The target is an Sm domain-containing protein from Thermoactinomyces: MNREQDQILSQLKEKGDTVKIYLVNGYQYQGKVNDFDKYTLSIEVDGEMFVISKKMVSTIEMSKPPEMF

The starting binder is a nanobody, numbered sequentially rather than by an antibody scheme: QVQLQESGGGLVQAGGSLRLSCTVSGRIPSIGALGWFRQAAGKGREFVAAMIWGVDIMYHTDSVKGRFTISKDSAKNTMYLQMNSLKPEDTAVYYCAHLVYNVGSLRFLRVDNWGQGTQVTVSS

This is the structural model for those sequences.
């Protein structure tokens, strides 16, 4: 579970795509993944950095369509 | 070898809601992907939404964003598409699909297999 999530987080960081991260408490952040470690990720929203516990992440919605075929 | 069975289609008035189900037989790996496509009469199949099974990552195409929500129930090995605020333009056969996903590129490479489809008809 965490290995696959970290692989995707690494790609989101590298590509710089905007994503929406939904938290289990109902909060959401829309921005770019800046960095992550074993327990946390940081997301840049309008030039401000927010640190989020990975255990609080419910869902990540990608903003760009994946390339199809 | 996964098998896909859609259900939940039907006739609904514009503004209404439906929830489609896709029951999967067989094991879906954590990086496996499932998606919904639809095909209106006389048109090709178009992508609607997808999810990465084990990591709760999703994408919805722009025309359904805010109205449709993909989700799953891991215990039932079932994916859902909640469709709200339906429009006549949403009328189509909806297909569940098993997608090959590359985590290293964030790309869907191909559809491995399709379900049989379920008709959704939205009347004005």

The site on the target spans a helix (including E4, Q7, I8, Q11, L12 and K15), a strand (S58 to E61) and loops, including D17 and the tail from M62 to F69. All structures and binding outcomes here are computed predictions, not assay results. Each trial makes one mutation in the best binder so far, called the template.

## Trial 1: M58->V

Can you estimate whether M58->V, in CDR2, improves, impairs or maintains binding?

Prediction: It likely improves binding. The starting binder has no reliable placement on the target. Now V58 rests against target T59 and E61 and forms backbone-to-backbone hydrogen bonds with I60 and M62. Valine favors an extended backbone, which may help this strand pairing. The variant becomes the template.

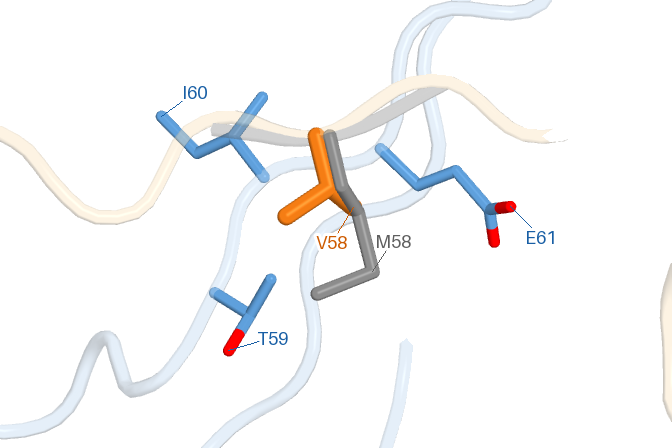
M58->V is shown with the old side chain gray, the new one orange, and target T59, I60 and E61 blue. Only one of the repeated predictions is pictured each time, with dashes for its possible hydrogen bonds; the text goes by what most predictions agree on, which may be fewer bonds.

## Trial 2: I57->W

What does I57->W, next door in CDR2, do to binding?

Prediction: It impairs binding. I57 nestles against target I8, I60 and M62, whereas the tryptophan variant cannot be placed with confidence. This hydrophobic patch probably lacks room for so large a ring. We keep the template.

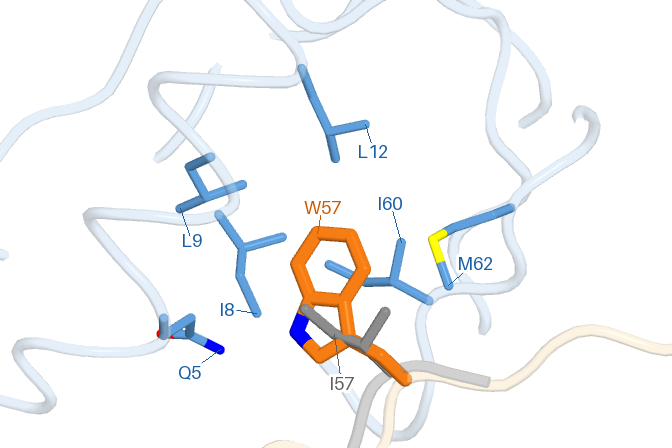
I57->W is shown with target I8, L12, I60 and M62.

## Trial 3: V58->Q

So if I introduce V58->Q in CDR2, does binding go down?

Prediction: No, it holds about steady. Glutamine keeps the backbone bonds and the contact with target T59, but gives up E61. Binder H60 picks up E61 through packing and a backbone hydrogen bond, perhaps compensating. Binder F47 also gains target P66, while binder Y59 loses P65. V58 stays.

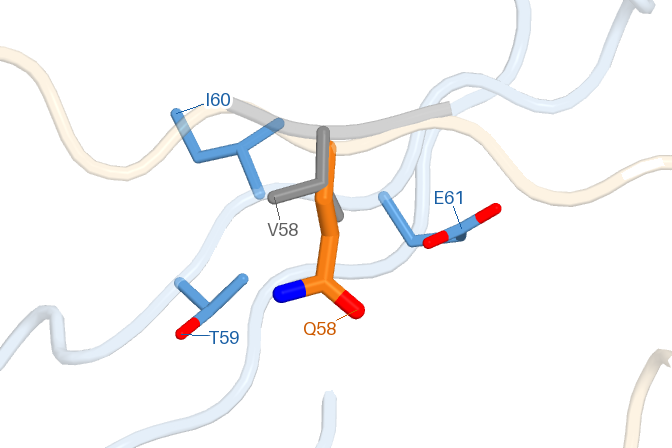
V58->Q is shown with target T59, I60 and E61.

## Trial 4: I52->L

Would you expect I52->L, in CDR2, to improve, impair or maintain binding?

Prediction: It likely maintains binding. Isoleucine leans on target I8, and leucine only grazes it, suggesting that this contact contributes little. The template is unchanged.

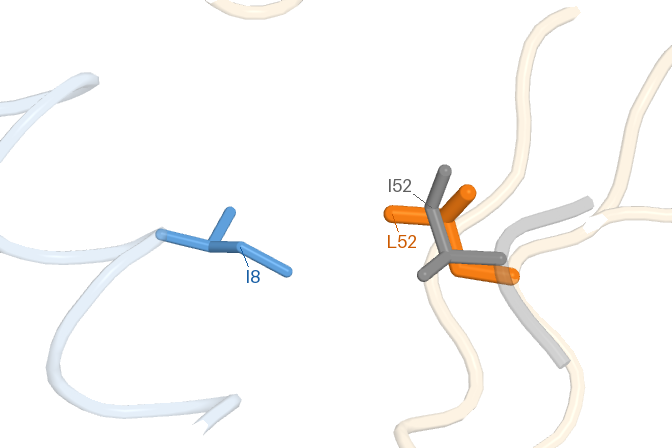
I52->L is shown with target I8.

## Trial 5: I31->K

How does I31->K, in CDR1, affect binding?

Prediction: It leaves binding essentially unchanged. Both side chains lie against target E4, and lysine forms no salt bridge despite their opposite charges. Target F69 trades binder R110 for F108. We retain I31.

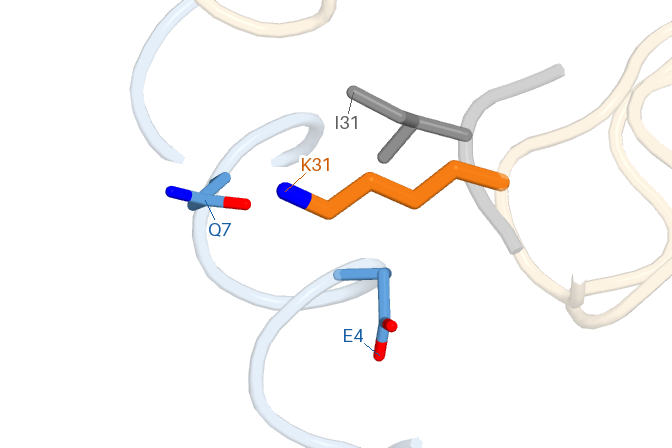
I31->K is shown with target E4 and Q7.

## Trial 6: L106->I

If I make L106->I in CDR3, does binding drop?

Prediction: No, it stays about level. Leucine contacts target Q11 and K15, while isoleucine reaches I8, Q11, L12 and M62. Binder Y101 gains a hydrogen bond to target E4, but binder I31 and R110 lose E4 and F69, respectively. The gains and losses may cancel, and L106 stays.

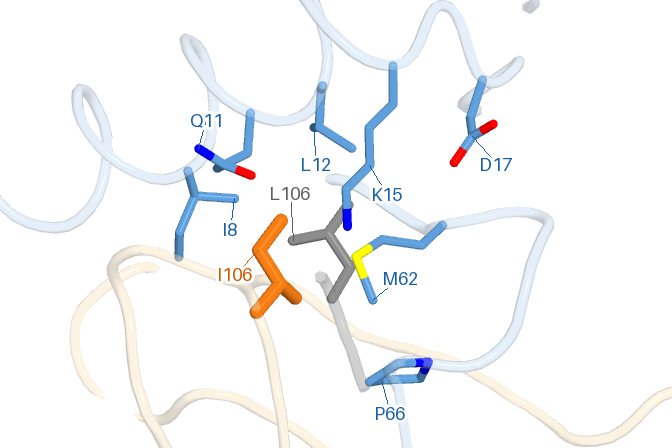
L106->I is shown with target I8, Q11, L12, K15 and M62.

## Trial 7: V103->I

Does V103->I, in CDR3, improve, impair or maintain binding?

Prediction: It likely maintains binding. Valine touches target Q7, and the longer isoleucine adds E4 and I8. Covering more of the helix brings no clear predicted benefit, so we keep valine.

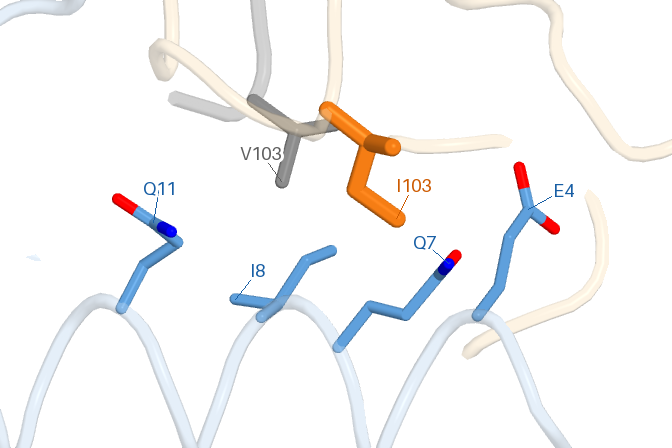
V103->I is shown with target E4, Q7, I8 and Q11.

## Trial 8: I57->V

What does I57->V, in CDR2, do to binding?

Prediction: It greatly enhances binding. Valine keeps target I8 and M62 but no longer reaches I60. Binder F47 gains target P66, and binder Y59 loses P65. The contacts alone don't explain so large a gain. Given the tryptophan result, a smaller side chain may let the paired strands settle more comfortably. V57 joins the template.

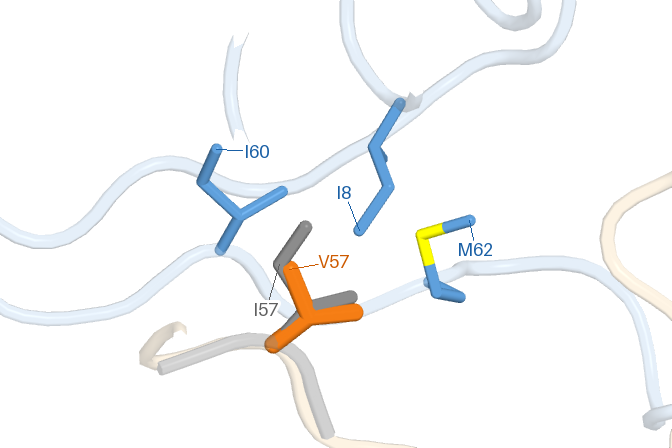
I57->V is shown with target I8, I60 and M62.

## Trial 9: G54->I

So if I introduce G54->I in CDR2, does binding go down?

Prediction: Yes, it drops sharply. Glycine just brushes target N2, and isoleucine only skims N2 and E4. Meanwhile, target E4 loses its hydrogen bond with binder S30 and its packing with I31. The loop may need glycine's flexibility or small size. G54 stays.

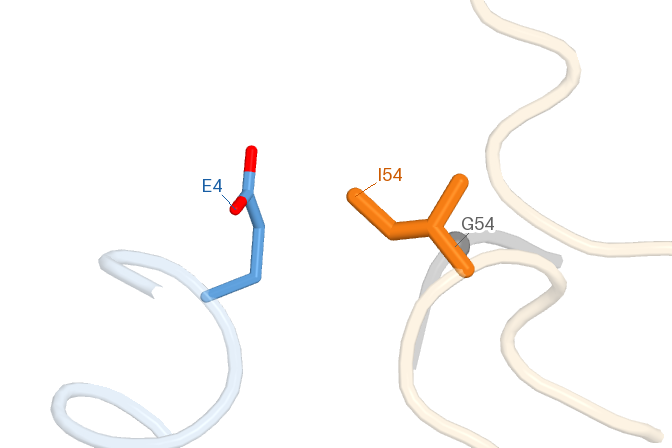
G54->I is shown with target E4.

## Trial 10: V58->T

Can you estimate whether V58->T, in CDR2, improves, impairs or maintains binding?

Prediction: It likely impairs binding severely. Threonine swaps a methyl for a hydroxyl, keeping the backbone bonds and target T59 but losing E61. Polarity alone cannot be the reason, since glutamine is tolerated on an earlier template. Perhaps losing E61 costs more here because no new contact replaces it. We keep valine.

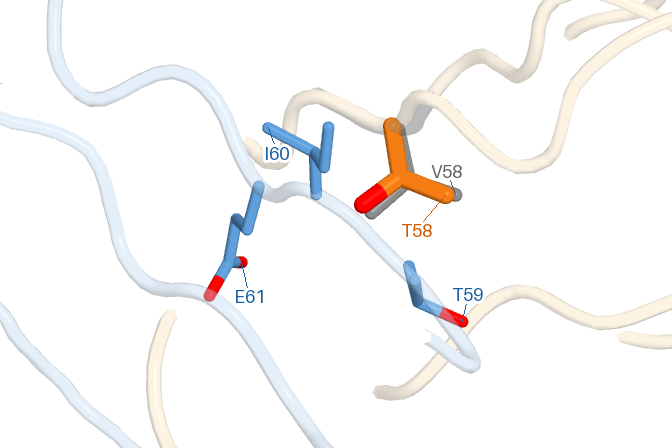
V58->T is shown with target T59, I60 and E61.

## Trial 11: G104->L

What happens to binding with G104->L in CDR3?

Prediction: Binding is strongly impaired. Glycine's backbone hydrogen-bonds to target Q11. With leucine the binder repositions, and this residue instead bonds to target Q5 and lies against target V57 and I60. Target E67 loses its packing with binder R107 and its backbone pairing with F108. The original arrangement probably cannot accommodate the bulk. The template stands.

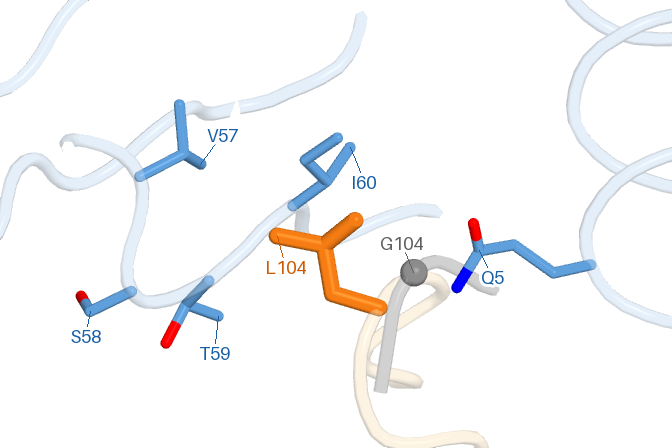
G104->L is shown with target Q5, V57 and I60, the old binder overlaid on the new pose.

## Trial 12: R107->N

If I put R107->N into CDR3, does binding fall?

Prediction: Yes, it drops. Asparagine still touches target E67, but a neutral hydrogen bond replaces arginine's salt bridge, plausibly a weaker attraction. Elsewhere, binder S30 goes from hydrogen-bonding target E4 to simply touching it, and target I8 exchanges binder V103 for I52 and V55. We do not adopt the mutation.

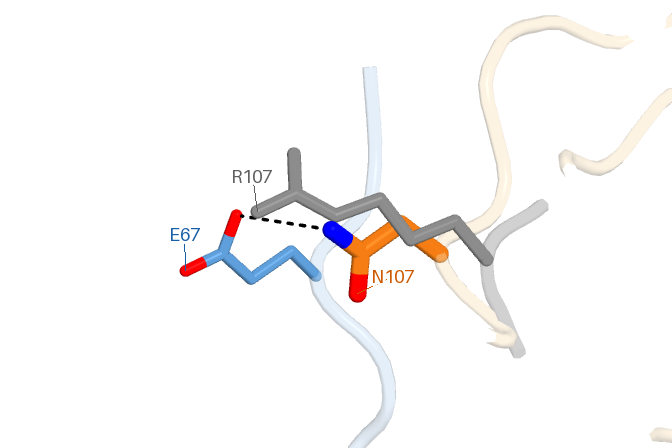
R107->N is shown with target E67.

## Trial 13: G104->Y

Would G104->Y, in CDR3, improve, impair or maintain binding?

Prediction: It likely impairs binding heavily. Where glycine offers a backbone bond to target Q11, the tyrosine variant finds no dependable binding arrangement. As with leucine, bulk or lost flexibility probably disrupts the loop. G104 stays.

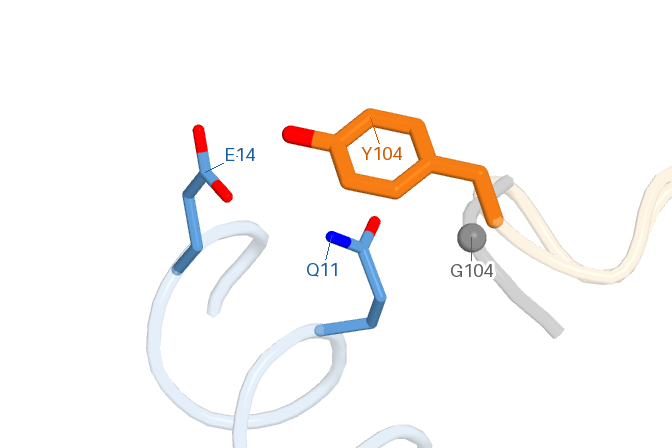
G104->Y is shown with target Q11 and E14, the variant overlaid on the template's pose.

## Trial 14: R107->Y

What does R107->Y, in CDR3, do to binding?

Prediction: It enhances binding. The salt bridge to target E67 goes, but tyrosine lies against K15, D17 and M62, hydrogen-bonds to D17 and pairs its backbone with E67. A ring with a polar tip apparently repays the lost charge as asparagine cannot. Binder F47 and Y59 gain target P65, and the backbone of binder L106 bonds to Q11. Binder S30 and I31 release target E4, and binder V103 releases I8. Y107 enters the template.

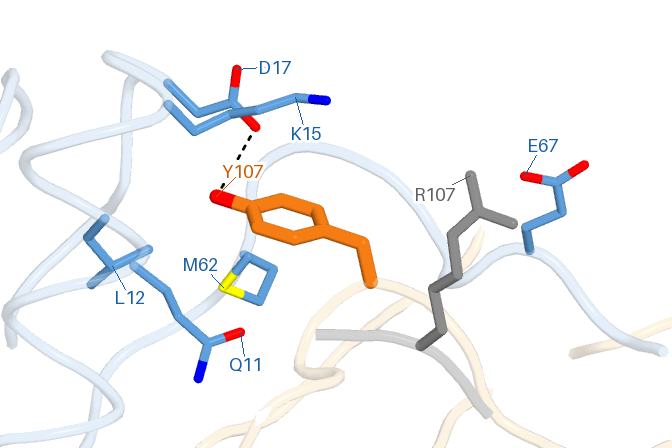
R107->Y is shown with target K15, D17, M62 and E67.

## Trial 15: S105->I

So if I introduce S105->I in CDR3, does binding go down?

Prediction: Yes, it falls steeply. Neither residue makes much contact with target Q11, but binder Y107 loses its packing against target D17. The branched side chain may distort the loop that positions the tyrosine. We retain serine.

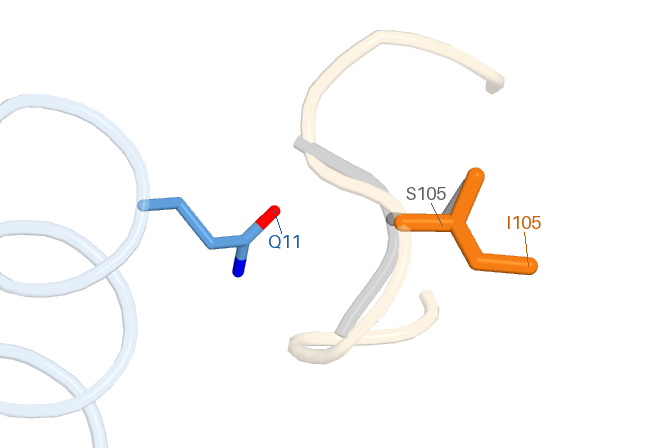
S105->I is shown with target Q11.

## Trial 16: I31->P

Does I31->P, in CDR1, improve, impair or maintain binding?

Prediction: It likely impairs binding greatly. I31 has no consistent target contact in this template, and proline hardly reaches target E4. Binder L106 loses its backbone bond to target Q11. Since lysine is tolerated earlier, proline's rigid backbone may be responsible, acting indirectly. I31 stays.

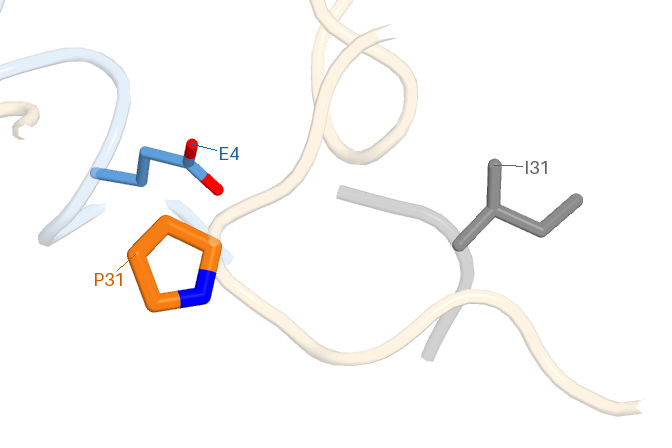
I31->P is shown with target E4, the old binder overlaid on the new pose.

## What the target wants

The best design carries I57->V, M58->V and R107->Y: QVQLQESGGGLVQAGGSLRLSCTVSGRIPSIGALGWFRQAAGKGREFVAAMIWGVDVVYHTDSVKGRFTISKDSAKNTMYLQMNSLKPEDTAVYYCAHLVYNVGSLYFLRVDNWGQGTQVTVSS

It is predicted to bind far better than the start, with moderate confidence in the modelled interface.

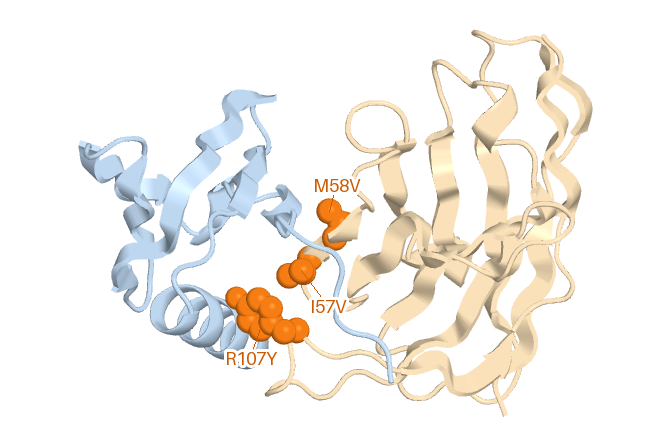
The final complex shows the target in pale blue, the binder in pale orange and the mutated side chains as orange spheres.

The predictions favor backbone pairing in two places: binder D56 and V58 along target I60 to M62, and binder Y107 and L109 along E67 to F69. Hydrophobic packing surrounds these bonds, with binder L106 against the helix and binder F37, F47, Y59 and F108 against the tail.

Among the binder side chains tried, they favor a small hydrophobic one at 57, valine at 58 (with glutamine about equal), and an aromatic ring that can hydrogen-bond at 107. They disfavor tryptophan at 57, methionine or threonine at 58, asparagine at 107 and proline at 31. They also favor leaving G54, G104 and S105 small, probably because these residues shape the loops that carry the interface.